# Designing a minibinder against a Chloroflexota response regulatory domain

The target was a response regulatory domain-containing protein from Chloroflexota, possibly represented here by a single domain.

Target sequence: MAIPTDTRVLIIDDNSGDASVLQKLLGRMDLAYDVLYDTRTLFDDLARVPKPNVVFLDLEIPGTNGYEVLTIIRSIPDFDGVPVVAYTANSAEMVNCQRAGFHSFMGKPIRSSDFASNLERILNNDPVWEVR

The starting 72-residue minibinder: GPEEMEREVEELEREDLADIDLREIKRMQARAFYLAKASSGEEHERYKRLTLILARLRRRAEEAQREAAERQ

Backbone model:
């Protein structure tokens, strides 16, 4: 299975521990990534970051509506068509995420054994809707 | 300036979501974004706000049109 070596991932997550898990997985795959820990200036931050091939959005950011964050991501023309993946411990959000237009959904904890395969699916526009 | 687009967006917001032209919203959204990026101060904030209003309107219109298609 092949993931292009120039793949870029954007992580939006205020929890450094959860972001660190994704960073370690991406690092083992030798993939570039950016992390946004703060959503207060998200519109301007997204206007400046390099275009990602995929966005991982943590729905459990306190004080932040993850569906509003999706709207902001969708407002950026260069992000048109970029898959946005919701990841959360709350599997009850799956139906809402699907209706809101998330491309894929991954339940926490993320399984390291499945991550590369799931990421390849997402990058090939093959949605992943995975709960534990 | 932003006044003209603000008026245009107000008119779009009055339209029936099931009938609204999604391509027009998308074009206006992109225009608002690039005007925000090219401006500063109050104009930047106004175009930024318009970009987000249009993104929300587009999402609501997409949902309404999907629901209307399902009823057909």
């Amino acid at each position: 299975m092949a993931i292009p070596t120039d793949t870029r991932v954007l992580i939006i997550d205020d929890n450094s521990g959860d972001a660190s898990v994704l960073q370690k997985l991406l690092g083992r795959m030798d993939l570039a990534y950016d992390v946004l820990y703060d959503t207060r200036t998200l519109f301007d931050d997204l206007a400046r970051v390099p275009k990602p091939n995929v966005v991982f959005l943590d729905l459990e950011i306190p004080g932040t509506n993850g569906y509003e964050v999706l709207t902001i991501i969708r407002s950026i023309p260069d992000f048109d068509g970029v898959p946005v993946v919701a990841y959360t411990a709350n599997s009850a959000e799956m139906v809402n995420c699907q209706r809101a237009g998330f491309h894929s959904f991954m339940g926490k904890p993320i399984r390291s054994s499945d991550f590369a395969s799931n990421l390849e699916r997402i990058l090939n526009n093959d949605p992943v809707w995975e709960v534990r | 300036g932003p006044e003209e687009m603000e008026r245009e967006v107000e008119e779009l917001e009055r339209e029936d979501l099931a009938d609204i032209d999604l391509r027009e919203i998308k074009r206006m959204q992109a225009r608002a974004f690039y005007l925000a990026k090219a401006s500063s101060g109050e104009e930047h904030e106004r175009y930024k706000r318009l970009t987000l209003i249009l993104a929300r309107l587009r999402r609501r219109a997409e949902e309404a049109q999907r629901e209307a298609a399902e009823r057909q």

The site combined a nonpolar patch, formed by the target's Phe43, Ala47, Ile72, Ile76 and Pro77, with polar residues including Asp44, Arg74, Ser75 and Asp80. The binder engaged it through its second and third helices, and every mutation below was made in the binder. All structures and binding effects described here were computed, not measured in a laboratory.

## Candidate 1

Phe33Tyr left computed binding essentially unchanged. The helix 2 ring still lay against the target's Phe43, Ile76 and Pro77, though no longer Ala47, and the binder's Arg58 lost its salt bridge to target Asp80. The hydroxyl seemed tolerable, but the parent sequence was kept.

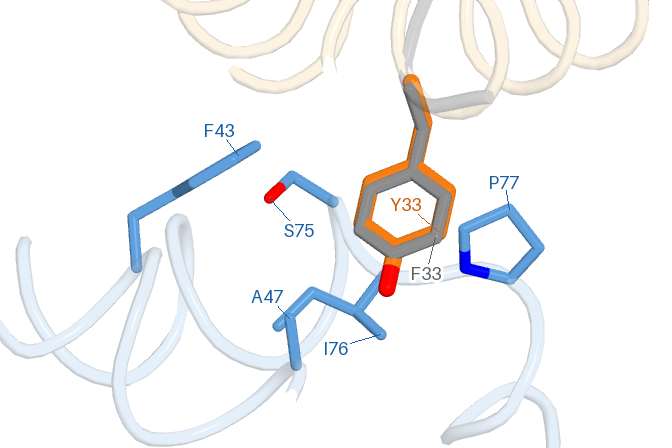
Phe33Tyr near target Phe43, Ile76 and Pro77, with the old side chain gray, the new one orange and target residues blue. Each close-up shows one of several predicted models, with close polar atoms joined by dashes; only those that persist from model to model count as bonds in the text.

## Candidate 2

Lys26Ala, Lys48Gln, Glu63Asp and Arg66Glu together were strongly disfavored by the calculation, which found no reliable binding pose. The two lysines had formed salt bridges with the target's Asp80 and Asp44, respectively, while positions 63 and 66 had no stable contacts. Removing positive charge opposite those aspartates was a plausible cause.

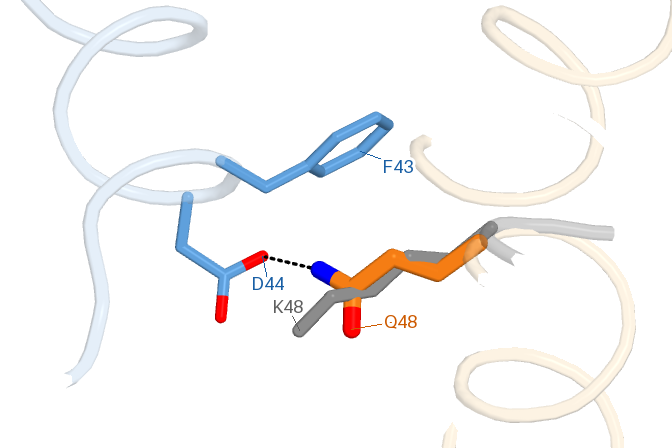
Lys48Gln beside target Phe43 and Asp44.

## Candidate 3

With Glu63Gln, the binder was about as likely to bind, by the model. The helix 3 glutamate had made no lasting contact, and glutamine only grazed the target's Arg99. The binder's Ala30 settled against target Pro77, but the parent sequence stayed.

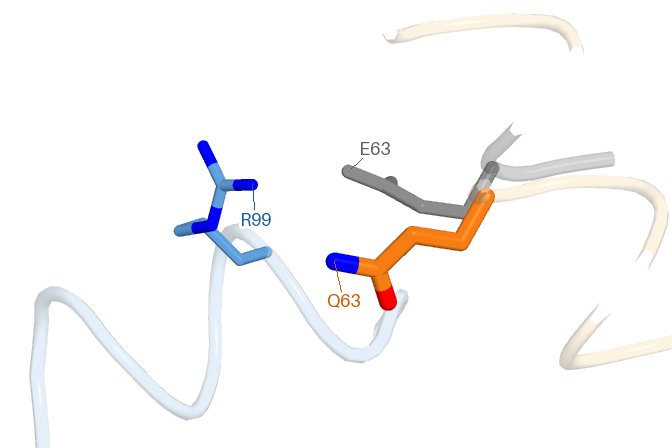
Glu63Gln near target Arg99.

## Candidate 4

Computed binding went down sharply with Ala30Thr, Phe33Asn, Thr51Ser and Glu63Gly, and the complex could not be modelled with confidence. The binder's Phe33 had covered much of the nonpolar patch, and its Thr51 had rested on target Phe43 and Ser75. Smaller, more polar replacements probably weakened that packing, although no mutation was isolated.

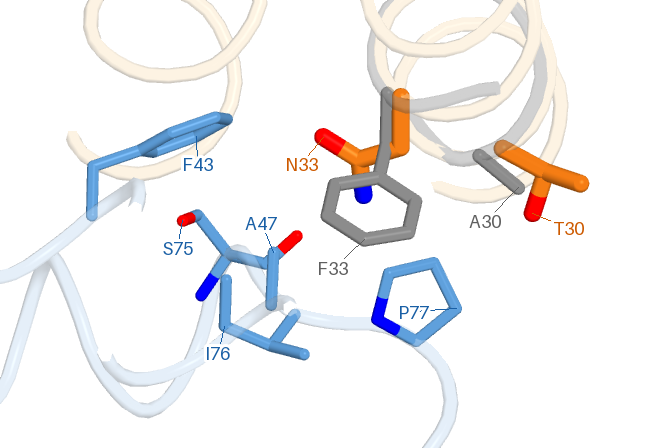
Phe33Asn and Ala30Thr, laid onto the earlier design's pose, near target Phe43, Ile76 and Pro77.

## Candidate 5

Arg59Phe was predicted to boost binding. On helix 3, arginine had only brushed the target's Thr71 and Ala100, whereas phenylalanine packed against Arg74, Ala100 and Gly101. A flat, uncharged ring presumably suited this surface better than a positive charge near the target's own arginine. The binder's Ala30 also gained packing on target Pro77, while its Arg56 lost a salt bridge to target Glu68. This became the parent sequence.

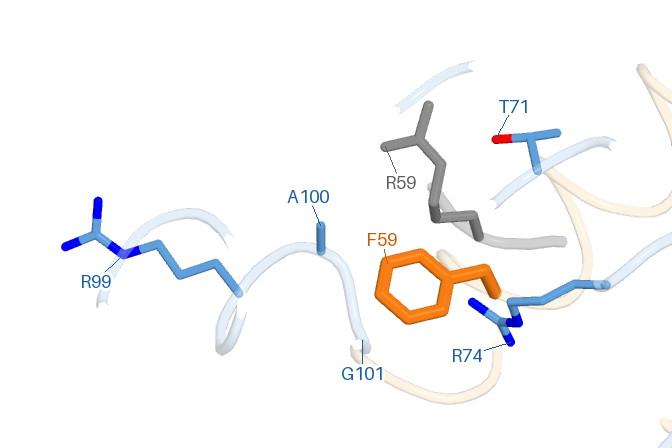
Arg59Phe among target Thr71, Arg74, Ala100 and Gly101.

## Candidate 6

Phe33Tyr, Tyr34Ile and Leu52Met made the binder much less likely to bind, by the model. Ile34 lost the tyrosine's contact with target Pro77, as did the binder's Ala30. On helix 3, Met52 kept target Ile72 but gave up Phe43. Since Phe33Tyr alone had been neutral, suspicion fell on the other two mutations.

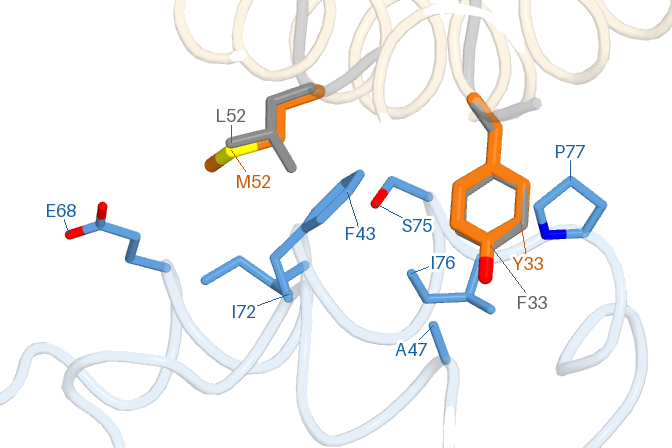
Phe33Tyr and Leu52Met near target Phe43, Ile72 and Pro77.

## Candidate 7

Phe33Tyr, now alone on the Phe59 parent sequence, was neither favored nor disfavored by the calculation. Tyrosine again preserved packing on the target's Phe43, Ile76 and Pro77, suggesting that the missing Ala47 contact mattered little. The mutation was not carried forward here.

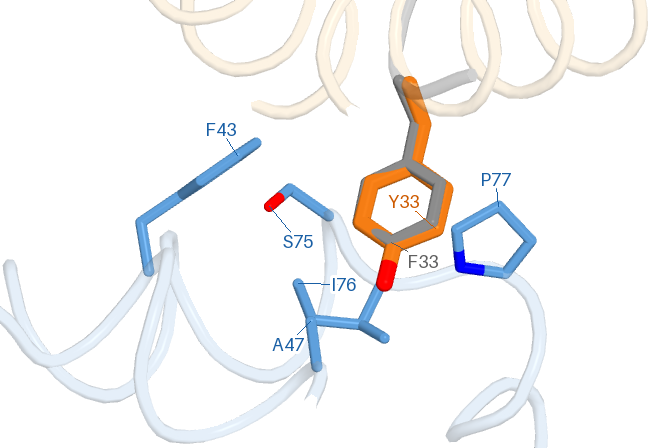
Phe33Tyr beside target Phe43, Ala47, Ile76 and Pro77.

## Candidate 8

Phe59Pro was predicted to diminish binding. Proline retained none of the ring's contacts with the target's Arg74, Ala100 and Gly101, and the binder's Gln29 lost a hydrogen bond to the backbone of target Ser75. Lacking an amide hydrogen, proline may also have disturbed helix 3.

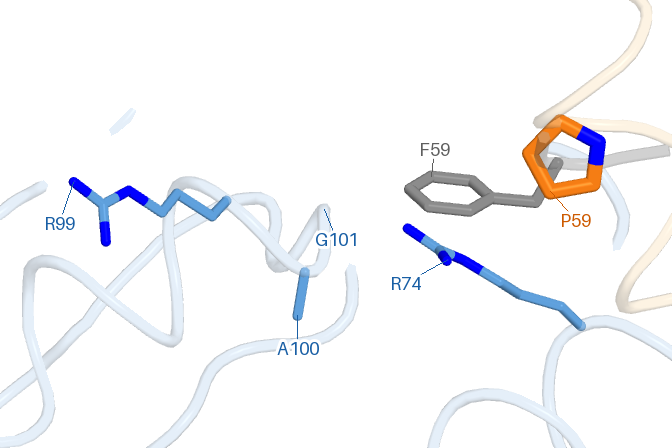
Phe59Pro opposite target Arg74, Ala100 and Gly101.

## Candidate 9

The calculation strongly disfavored Gln29Leu. From helix 2, glutamine had hydrogen-bonded to the backbone of the target's Arg74 and Ser75, while leucine merely leaned on Ser75. Those backbone groups were probably left without a polar partner, a cost that nonpolar contact could not repay.

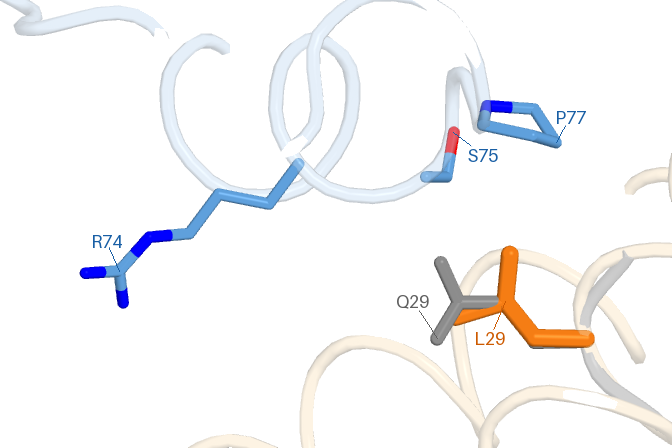
Gln29Leu beside target Arg74, Ser75 and Pro77.

## Candidate 10

Combining Glu6Arg, Gln29Leu and Phe33Tyr sent computed binding far down. Position 6, on helix 1, stayed out of the interface, and Leu29 again lacked the backbone hydrogen bonds. The pose shifted: the binder's Tyr33 and Lys37 reached target Asp78 and its Lys48 paired with target Asp44, but its Lys26 and His44 lost their bonds to target Asp80 and Asp44. The new contacts evidently did not rescue Gln29Leu.

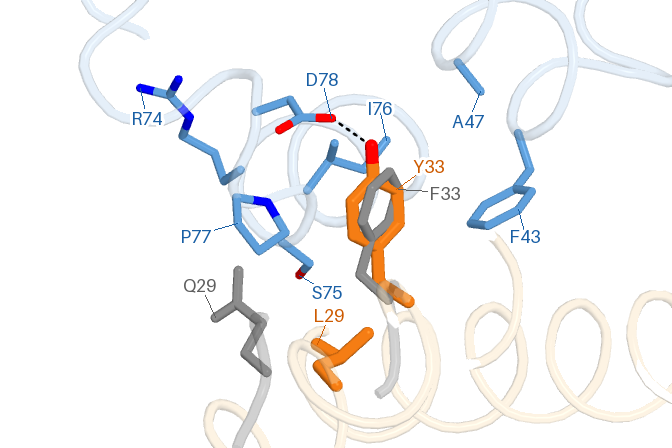
Phe33Tyr and Gln29Leu near target Arg74, Ser75, Pro77 and Asp78.

## Candidate 11

Gln29Glu, Phe33Tyr and Ala55Val were predicted to diminish binding greatly, and no dependable pose emerged. Charged glutamate cannot donate hydrogen bonds as glutamine does, and valine added bulk where the binder's Ala55 had sat against target Ser75. Either could have been responsible.

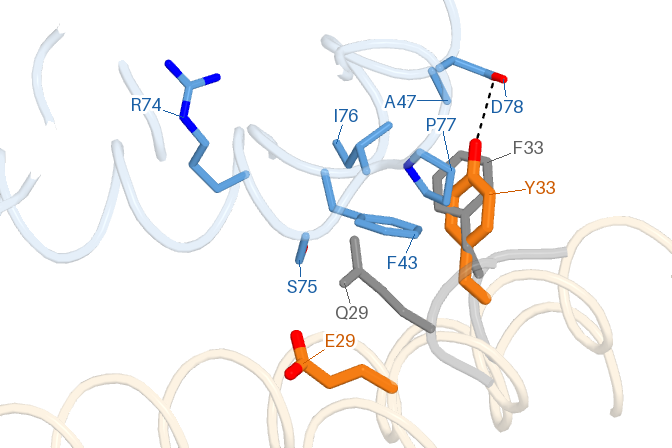
Phe33Tyr and Gln29Glu near target Arg74, Ser75 and Pro77.

## Candidate 12

By the model, a binder with Phe33Tyr, Leu52Val, Ala55Arg and Phe59Asp was far less likely to bind. The shorter Val52 lost target Phe43 and scarcely reached Ile72. Arg55 bridged to target Asp80 and bonded to the Arg74 backbone, but sat near that arginine's positive charge, and the binder's Lys26 and Gln29 lost these same partners. Asp59 traded ring packing for a salt bridge to target Arg74. The added ion pairs apparently could not offset the losses.

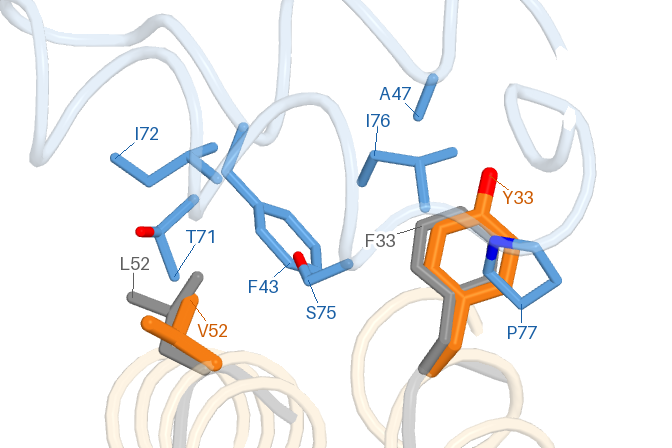
Phe33Tyr and Leu52Val near target Phe43, Ile72 and Pro77.

## Candidate 13

Glu43Asp made no appreciable difference to computed binding. Neither acid at this helix 3 position held a contact with the target, and the parent sequence was retained.

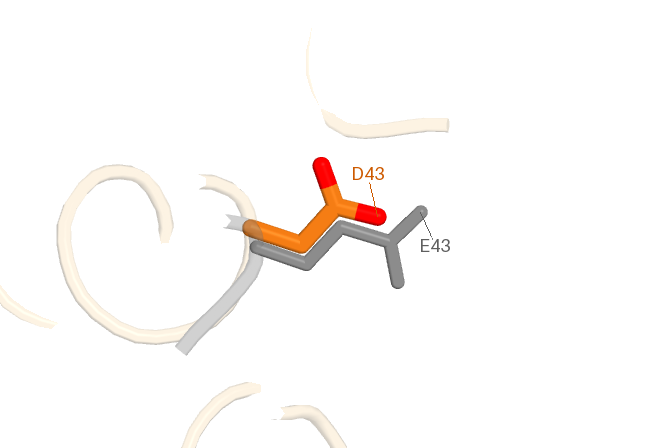
Glu43Asp, with no target residue close enough to be drawn.

## Candidate 14

Leu17Pro, Ala30Lys, Phe33Tyr and Leu52Ile were jointly favored by the calculation. Loop position 17 remained outside the interface. Lys30 packed on target Pro77 as alanine had, Tyr33 kept its usual contacts, and Ile52 held both target Phe43 and Ile72, as leucine had. The binder's Tyr34 actually lost target Pro77, so the contacts did not explain the gain. All four mutations entered the parent sequence.

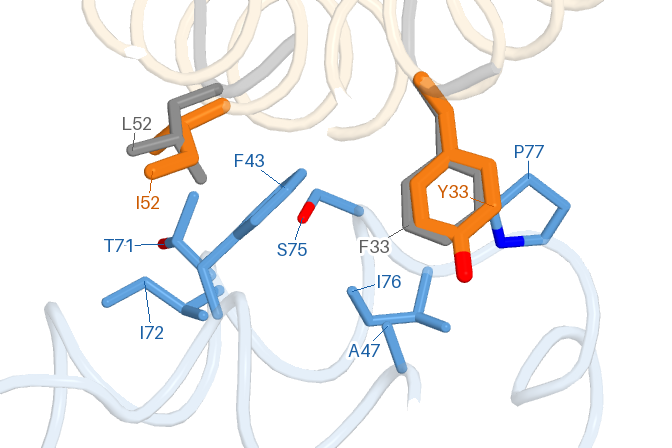
Phe33Tyr and Leu52Ile near target Phe43, Ile72 and Pro77.

## Candidate 15

Computed binding held level with Asp19Glu. This loop residue kept its charge and had no regular target contact in either form, and the mutation was not adopted.

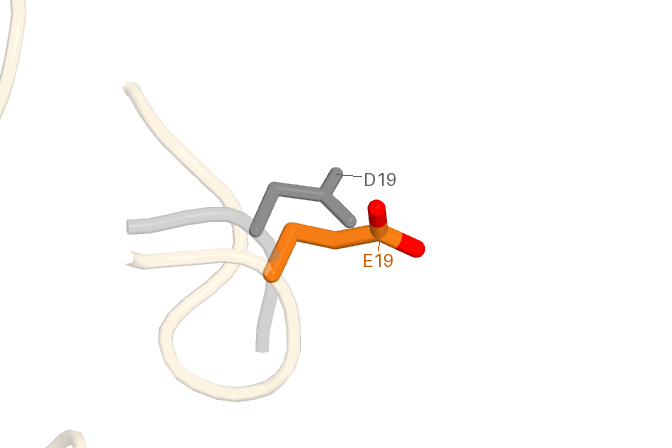
Asp19Glu, with no target residue near enough to show.

## Candidate 16

Gln29Lys, Tyr33Phe and Phe59Glu were heavily disfavored by the calculation. Lys29 kept the hydrogen bond to the backbone of target Arg74 but only packed against Ser75. Glu59 bonded to target Thr71, abandoning the ring's packing on Arg74, Ala100 and Gly101. Phe33 regained target Ala47, but the two rings had been interchangeable earlier, which pointed to position 29, 59 or both.

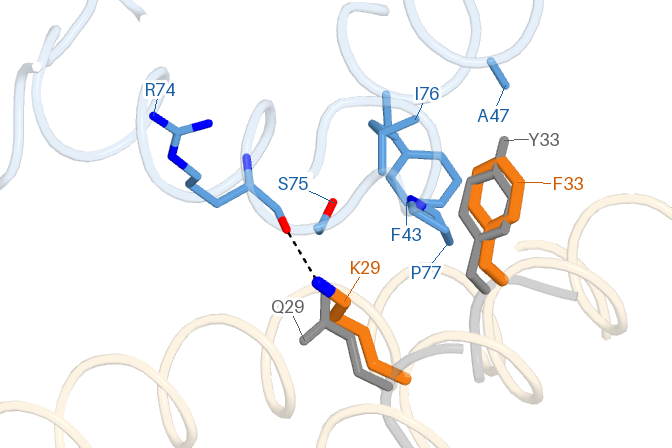
Tyr33Phe and Gln29Lys near target Phe43, Arg74, Ser75 and Pro77.

## Candidate 17

Computed binding went up with Met5Thr, His44Tyr and Arg56Ala. On helix 3, Tyr44 kept histidine's hydrogen bond to target Asp44 and added packing on target Phe43. Ala56 gave up most of arginine's contact with target Thr71, and position 5 stayed clear of the target. The tyrosine's dual role was an attractive explanation, but it was not tested alone. This became the parent sequence.

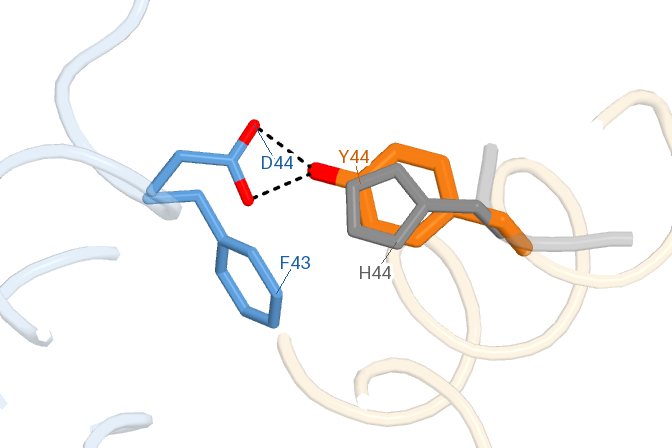
His44Tyr beside target Phe43 and Asp44.

## Candidate 18

Tyr33Ile, Tyr44His, Ala56Val and Phe59Leu were predicted to diminish binding severely, leaving no trustworthy pose. Position 56 had been marginal, but the other mutations replaced three rings that packed on the target, two of them on its Phe43. Their combined loss probably removed too much contact surface.

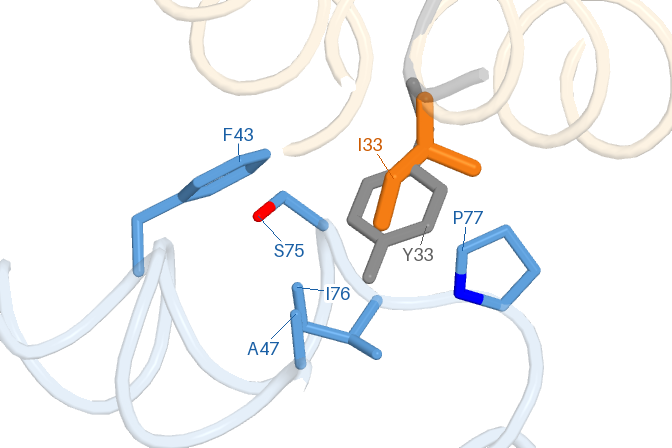
Tyr33Ile near target Phe43, Ile76 and Pro77.

## What the predictions favored

Candidate 17 was the best design overall, with a confidently modelled interface and far better computed binding than the start. It carried Met5Thr, Leu17Pro, Ala30Lys, Phe33Tyr, His44Tyr, Leu52Ile, Arg56Ala and Arg59Phe.

Final sequence: GPEETEREVEELEREDPADIDLREIKRMQKRAYYLAKASSGEEYERYKRLTIILAALRFRAEEAQREAAERQ

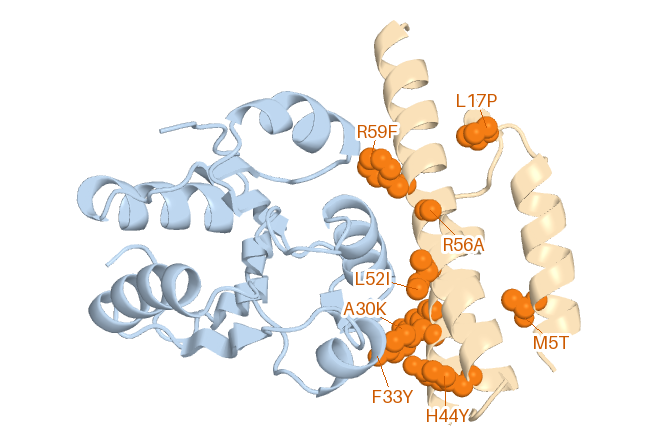
The final complex, with the target pale blue, the binder pale orange and side chains differing from the start as orange spheres.

The predictions favored broad packing on the target's nonpolar patch. Binder position 33 accepted phenylalanine or tyrosine against target Phe43, Ile76 and Pro77. Leucine or isoleucine at 52 spanned target Phe43 and Ile72, supported by the binder's Thr51, while its Tyr44 combined ring packing with a hydrogen bond to target Asp44. Phenylalanine at 59, covering target Arg74, Ala100 and Gly101, was the only gain traced to a single mutation.

The favored polar contacts were specific. The binder's Gln29 bonded to the backbone of target Arg74 and Ser75, with its small Ala55 resting on the same serine. In the final model, binder Lys26 and Arg58 paired with target Asp80, and binder Lys37 with target Asp44.

The clearest things to avoid were leucine at 29 and proline at 59, each disfavored alone. Combinations that removed aromatic rings, put acids at 59, enlarged position 55 or stripped the lysines facing the target's aspartates also lowered computed binding, though the blame there could not be assigned to individual mutations.